# Designing a minibinder against a GNAT acetyltransferase

How can a small protein hold on to a surface that combines an exposed β-strand, oily helices and charged side chains? The strand offers backbone hydrogen bonds, the helices offer nonpolar packing, and the charges need partners or water. This is the problem posed by a GNAT-family acetyltransferase from Priestia, shown here possibly as a single domain.

Target sequence: MKTEVRLLTDEDLKEAAIIYTNVFSARPWNEPWSINTAYARLYDISKTPGYIGIGYFHSENNKLTGFIVGNEEQWANYKTFYVNEICVLSSTQQTGIGTSFYLSLTSYLYKKK

Starting binder, 79 residues: MKIRKKRVKLRDGEAEVLVTVLPDGLIVAMAFKKPNGRTLTLHLERDEDGNLRVYVKRVTKKGIELIPVHVWKPEELEQ

The predicted pose of the binder on its target:
């Protein structure tokens, strides 16, 4: 299946929170998320200065299949971009997908320059 | 654009850390714990000589633990 990569919008955060809850509440993580608390976390990240969120969408139905969110931080003499969360829908998980998401993020940040 | 990858042993697994320096000097970093893939917190700093020091940051019952990953010299980052 082909995926499309684009920036997450505020409208995407509800779908992202559902995925986040389902993924991280299940094995092996077993974290006690609800949709409300997952949304709150993603919303707070989305309002952080320097925020960039990237979504991975199924080409045929535009369903969100995964995302990466983070923000830029200013230090005394350098800047960092810190990845806060990476999440992949369980049905699309495969070896190396986290590295693939990282590559698409770095490509996006590179193109913005 | 060179992706620098390092692995470091943890008490409960292994961390994989990715670091990329963009042409404008922005440092992009991500870490995740293997095998479960959960994102880990990083601590990054540059010292007076410009070396990039990278740590996995863990909060434990005894406090904050910084686990060293690697130190890149500034000339190693100019690619």
């Amino acid at each position: 299946m082909k995926t499309e990569v684009r920036l997450l919008t505020d409208e995407d955060l509800k779908e992202a929170a559902i995925i986040y809850t389902n993924v991280f509440s299940a094995r092996p993580w077993n974290e006690p998320w609800s949709i409300n608390t997952a949304y709150a976390r993603l919303y707070d990240i989305s309002k952080t200065p320097g925020y960039i969120g990237i979504g991975y969408f199924h080409s045929e139905n535009n369903k969100l299949t995964g995302f990466i969110v983070g923000n830029e931080e200013q230090w005394a003499n350098y800047k960092t971009f810190y990845v806060n969360e990476i999440c992949v829908l369980s049905s699309t998980q495969q070896t190396g997908i986290g590295t693939s998401f990282y590559l698409s993020l770095t490509s996006y940040l590179y193109k913005k320059k | 654009m060179k992706i620098r990858k390092k692995r470091v042993k943890l008490r409960d697994g292994e961390a994989e850390v990715l670091v990329t320096v963009l042409p404008d000097g922005l440092i992009v970093a991500m870490a995740f714990k293997k095998p479960n893939g959960r994102t880990l917190t990083l601590h990054l700093e540059r010292d007076e000589d410009g070396n990039l020091r990278v740590y996995v940051k863990r909060v434990t019952k005894k406090g904050i633990e910084l686990i060293p990953v690697h130190v890149w010299k500034p000339e190693e980052l100019e690619q």

All structures and binding effects here are computed and, however plausible, have not been measured.

Initially, the binder's third strand pairs with target Lys79, Phe81 and Val83. Neighbouring binder side chains rest on the target helix carrying Tyr102, and a binder loop reaches target Trp29. A script chooses the edits, always in the binder, and each mutant is built on the running best and compared with it.

## 1. I27T + A29M

What follows from a polar residue and a longer one in the third strand?

Result: A large predicted loss, with no reliable pose. Binder Ile27 and Ala29 normally pair with the target's backbone, and Ile27 also packs against target Tyr78 and Thr80. Threonine may weaken that packing, or methionine may crowd the paired strands.

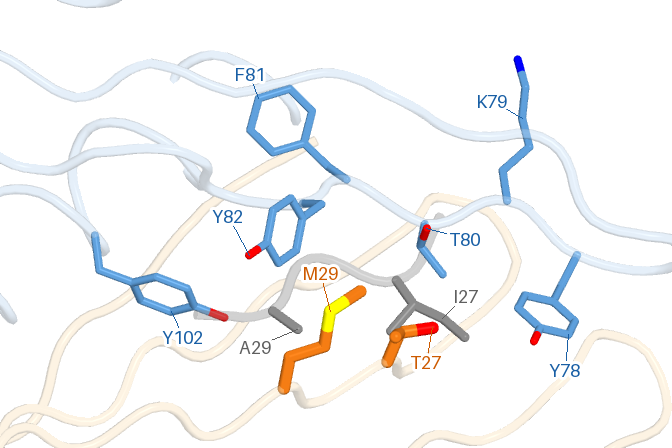
I27T + A29M laid onto the earlier pose near target Tyr78 to Tyr82, with old side chains gray, new ones orange and target residues blue. Throughout, dashed lines are the polar contacts of just the one model drawn; the description keeps to bonds found in a majority of the models.

## 2. N36S + T39V

How do two edits in one loop fare?

Result: The mutant ranks better and becomes the running best. Binder Thr39 only grazes target Val83, Asn84, Glu85 and Ile86, whereas valine packs against them, plausibly because a methyl replaces a water-seeking hydroxyl. Binder Ser36 keeps the backbone hydrogen bond to target Trp29 but leaves Pro28. Neither edit is tested alone.

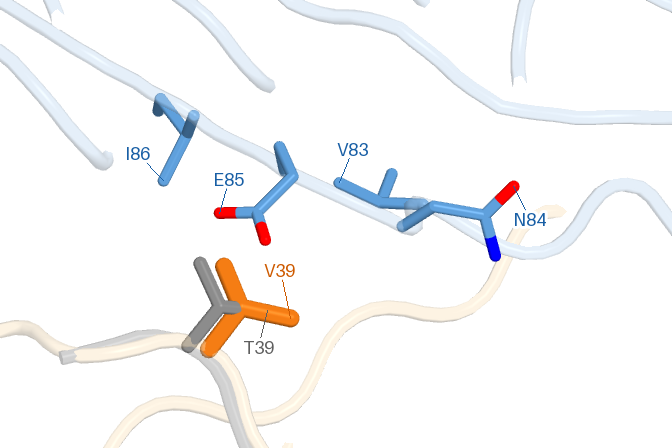
T39V beside target Val83, Asn84, Glu85 and Ile86.

## 3. V28K + L42S

Can charged and polar side chains replace two oily strand residues?

Result: Predicted affinity is far lower, and the pose is uncertain. Binder Val28 sits among target Phe81, Tyr102, Thr106 and Leu109, where burying a charge is probably costly. Serine would also offer target Tyr82 less surface than binder Leu42 does.

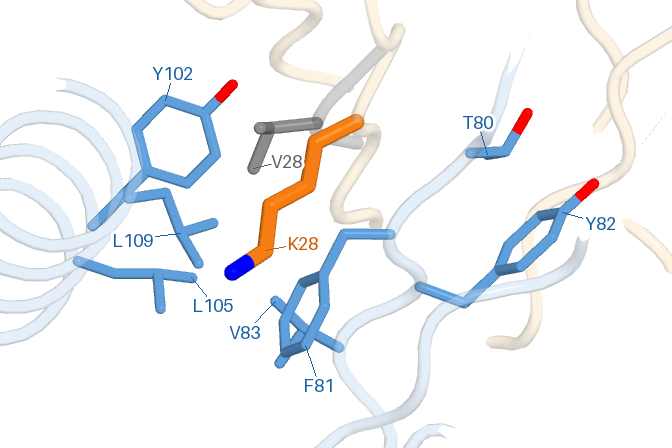
V28K laid onto the earlier pose among target Phe81, Tyr102 and Leu109.

## 4. L42V + L44W

What if one fourth-strand leucine shrinks while another grows?

Result: The mutant badly underperforms in silico. Both binder leucines pack against target Tyr82 in the running best. Valine may fall short or tryptophan may not fit, but no trustworthy pose emerges to decide.

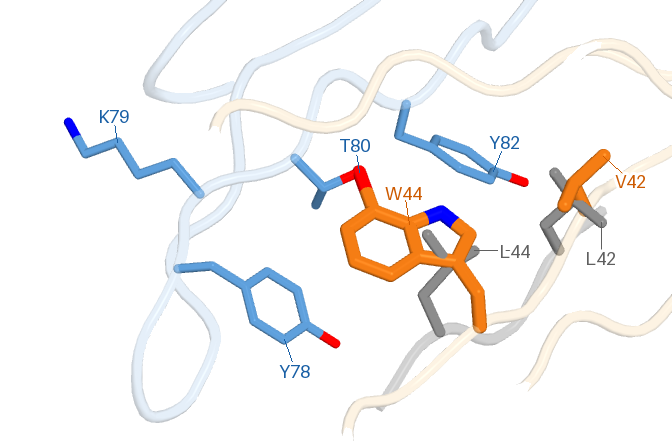
L42V + L44W near target Thr80 and Tyr82.

## 5. V19R + F32H

What do more polar residues do in the second and third strands?

Result: This pair ranks worse. Before and after, binder positions 19 and 32 only brush target Tyr102 and Thr99, respectively. Binder Val39 loses target Glu85 while other packing appears, so the contacts give no clear explanation.

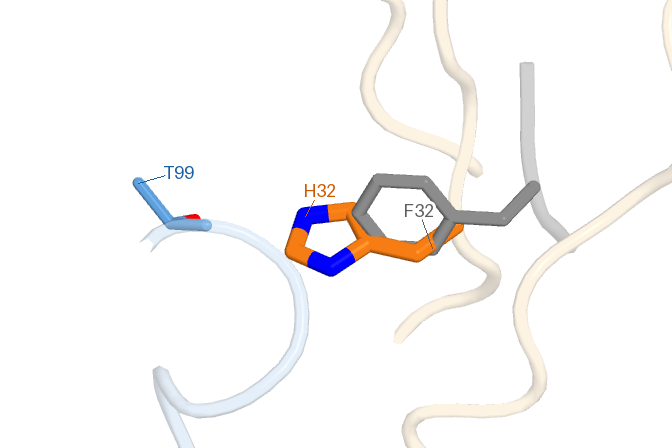
F32H near target Thr99.

## 6. L26W + R38L

How does a bigger strand residue combine with an uncharged loop residue?

Result: The mutant is far inferior by the score and has no dependable pose. Binder Arg38 forms salt bridges with target Glu31 and Glu85, hydrogen-bonds to Tyr20, and packs against Phe24 and Trp29. Leucine cannot supply those polar bonds. Tryptophan may also crowd binder Leu26's place beside target Lys79, Thr80 and Leu109.

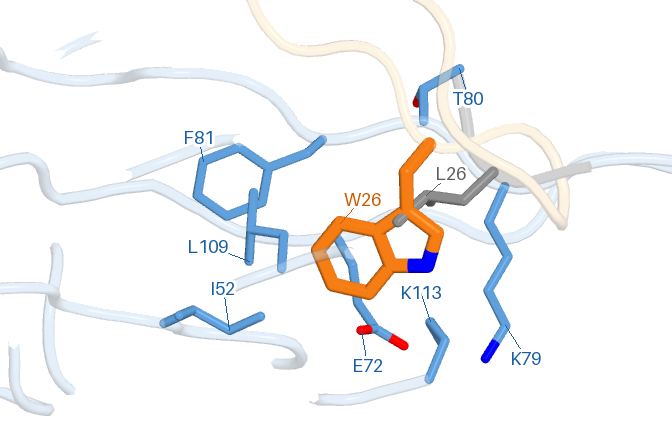
L26W near target Lys79, Thr80 and Leu109.

## 7. L26H + A29V

Does the third strand accept histidine and valine?

Result: Predicted affinity is lower. Binder His26 gains a hydrogen bond to target Glu72 but gives up packing on Thr80 and Leu109. Binder Val29 touches target Tyr82 but loses its backbone pairing with Val83. The new contacts apparently fail to repay those losses.

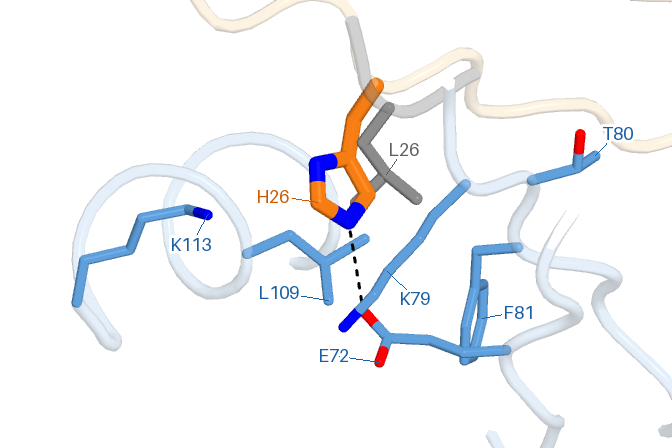
L26H near target Glu72, Lys79 and Leu109.

## 8. L18A + R46P

What happens with alanine in the second strand and proline in the fourth?

Result: The mutant ranks far worse, without a credible pose. Alanine probably covers less of target Tyr102 than binder Leu18 does. Binder Arg46 packs against target Tyr78 and makes a backbone hydrogen bond to it, which proline, lacking an amide hydrogen, could disrupt.

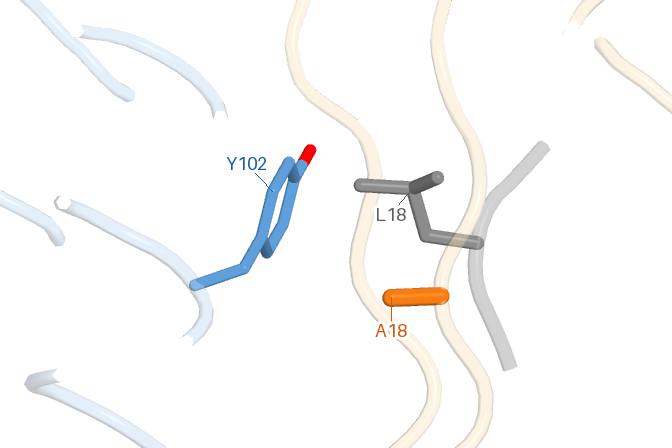
L18A beside target Tyr102.

## 9. G25D + R38K

What comes of adding an acid and exchanging one base for another?

Result: A predicted loss. Binder Lys38 retains only the packing on target Trp29, suggesting that charge alone cannot replace arginine's broad, hydrogen-bonding tip. Binder Asp25 gains packing on target Tyr78 and backbone pairing with Lys79, but neighbouring Asp24 loses its salt bridge to target Lys113.

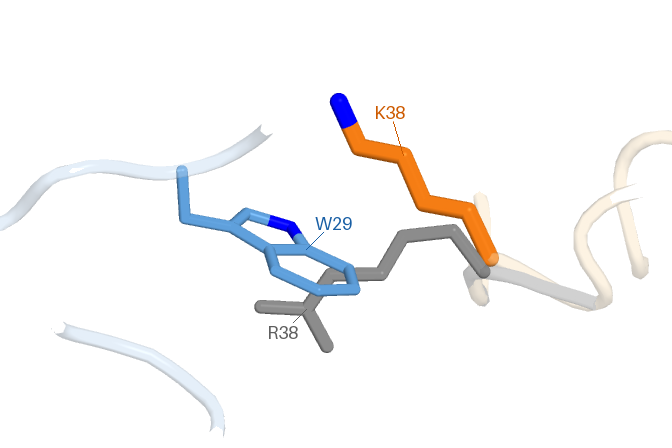
R38K beside target Trp29, with the old binder laid onto the new pose.

## 10. L18M + V39I

How do two conservative nonpolar edits compare with the running best?

Result: The mutant underperforms by a wide margin in silico, and its pose is unresolved. Binder Leu18 normally meets target Tyr102, while Val39 lies along target Val83 to Ile86. Isoleucine's extra carbon could crowd that stretch, though this pair alone cannot assign the cause.

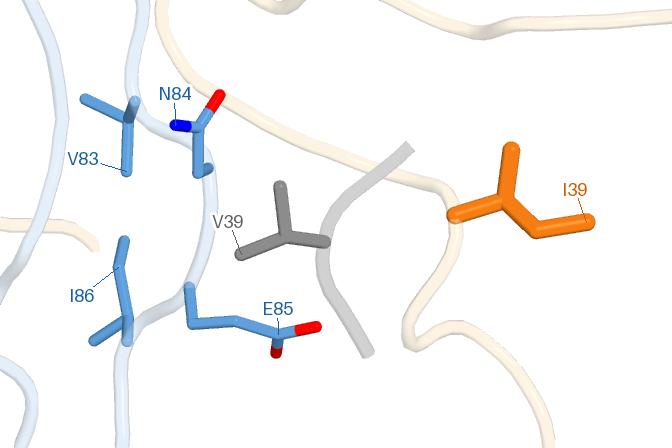
V39I beside target Val83 to Ile86.

## 11. L44F

Does an aromatic ring suit this fourth-strand position?

Result: It is inferior by the score. Binder Leu44 packs against target Tyr82, whereas phenylalanine meets Thr80 instead. This lone edit suggests that leucine's shape fits better than a flat ring.

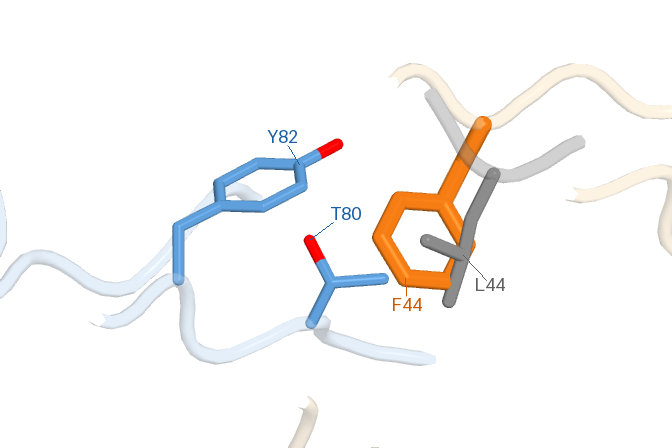
L44F near target Thr80 and Tyr82.

## 12. L42V + L44Y

What about tyrosine there, alongside a shorter neighbour?

Result: Predicted affinity is much lower, with no convincing pose. Both binder leucines that meet target Tyr82 are gone. The outcome fits a preference against rings at binder position 44, although L42V may contribute.

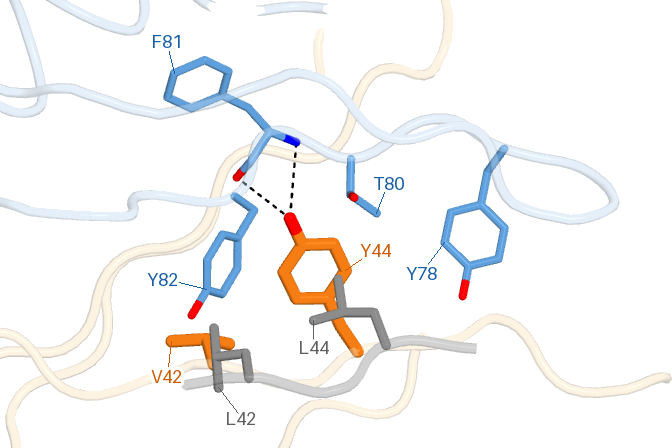
L42V + L44Y near target Thr80 and Tyr82.

## 13. D24F + R38M

Can nonpolar residues stand in for two loop charges?

Result: The predicted loss is large, and no firm pose remains. The edits remove the charges that link binder Asp24 to target Lys113 and binder Arg38 to target Glu31 and Glu85. Methionine has length but lacks arginine's polar tip, which may be the missing feature.

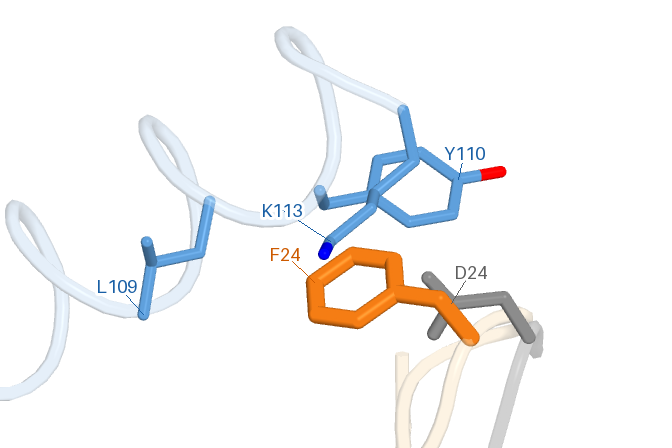
D24F laid onto the earlier pose near target Leu109, Tyr110 and Lys113.

## 14. L26W + L42V

How do these two earlier edits behave together?

Result: They rank far worse, leaving the pose in doubt. Tryptophan may overfill the space near target Lys79 and Leu109, or valine may lose touch with target Tyr82. Each edit appears only in pairs with large predicted losses, so their effects stay entangled.

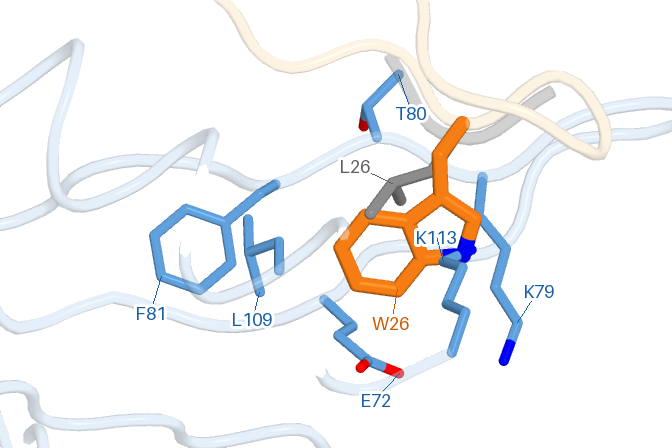
L26W near target Lys79, Phe81 and Leu109.

## 15. R4K + A29G

What follows from a swap of bases in the first strand and glycine in the third?

Result: The mutant outperforms the running best in silico and replaces it. Binder position 4 has no lasting target contact either way. Binder Gly29 keeps the backbone pairing with target Phe81 and Val83, and Leu44 gains packing on target Thr80. Removing a methyl may let the strands settle together, though R4K could also contribute.

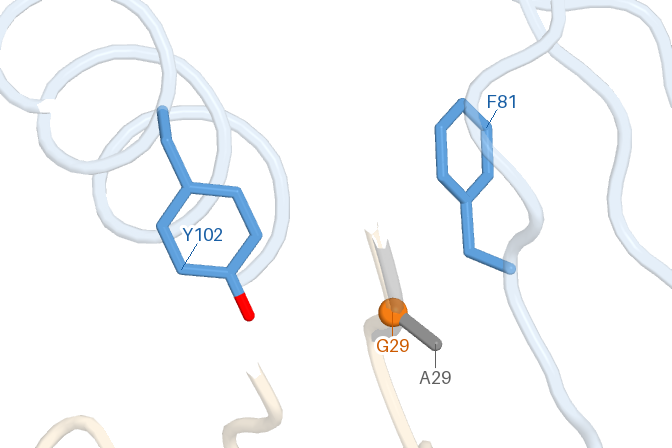
A29G near target Phe81 and Tyr102.

## 16. G29E + M30E

Does the third strand tolerate adjacent acids?

Result: The mutant ranks worse. Binder Glu29 keeps the backbone pairing, hydrogen-bonds to target Thr80 and touches Tyr82, but binder Leu42 and Leu44 lose their contacts with that tyrosine. Binder Glu30 takes methionine's place against target Val83 and Tyr102 and also reaches Ile86. Displaced leucines and a charge in oily surroundings are both plausible costs.

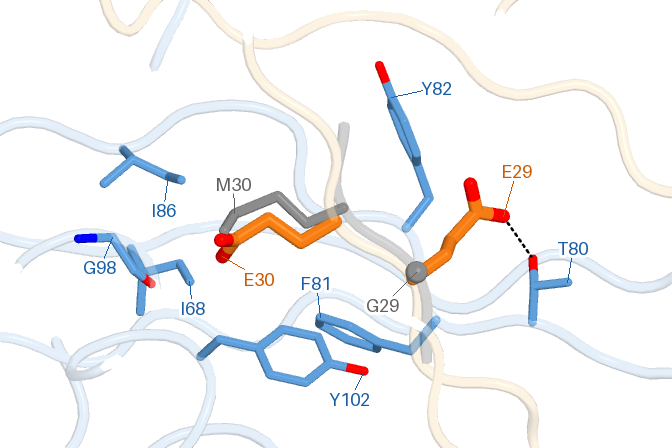
G29E + M30E near target Thr80, Tyr82, Ile86 and Tyr102.

## 17. F32I

What does trading a third-strand ring for a branched side chain do?

Result: A predicted gain makes this the running best. Binder Phe32 has no persistent target contact, and isoleucine only skims target Ile86. So little contact hardly explains the gain, although isoleucine's preference for β-strands may help.

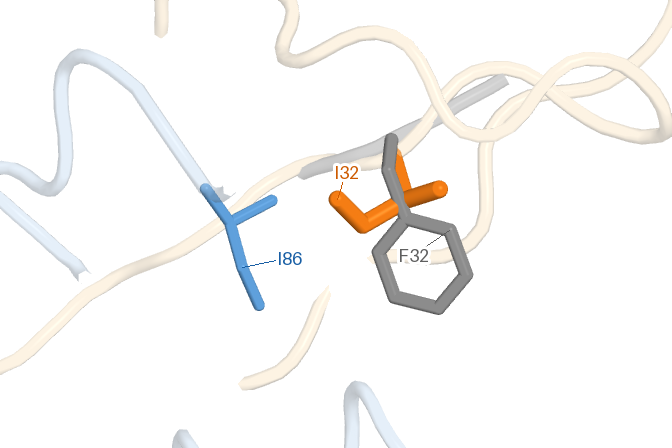
F32I near target Ile86.

## 18. L18M

How does methionine fare here on its own?

Result: Predicted affinity is essentially unchanged, and the running best stays. Both binder side chains pack against target Tyr102. This points toward V39I as the cause of the loss in mutant 10, though the background sequence now differs.

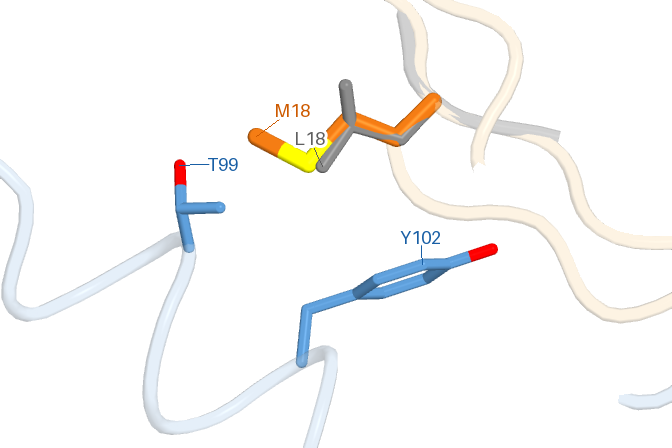
L18M near target Thr99 and Tyr102.

## What the predictions favor

The overall best is mutant 17, carrying R4K + A29G + F32I + N36S + T39V. It ranks far better than the start and has a confidently predicted interface.

Final binder: MKIKKKRVKLRDGEAEVLVTVLPDGLIVGMAIKKPSGRVLTLHLERDEDGNLRVYVKRVTKKGIELIPVHVWKPEELEQ

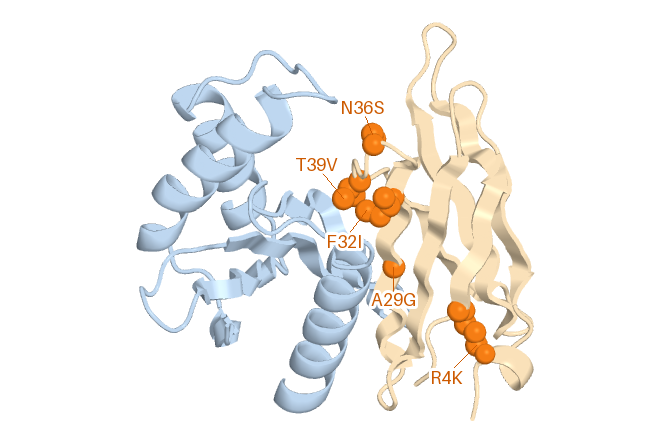
The final complex, with the target pale blue, the binder pale orange and side chains that differ from the start as orange spheres.

The predictions favor backbone pairing from binder positions 27 and 29 to target Lys79, Phe81 and Val83, with isoleucine at 27 and a minimal residue at 29. Against the target's oily strand and helix faces, they favor binder Leu26, Val28, Met30, and leucine or methionine at 18. Binder Leu42 and Leu44 suit target Tyr82, Val39 suits target Val83 to Ile86, and isoleucine is preferred to phenylalanine at binder position 32. Binder Arg38 supplies the polar network with target Tyr20, Glu31 and Glu85.

Because most edits come in pairs, many individual preferences remain inferences. With that caution, the predictions argue against charges at binder positions 28 and 30, rings at 26 and 44, extra bulk at 29 and 39, and replacing Arg38, even with lysine.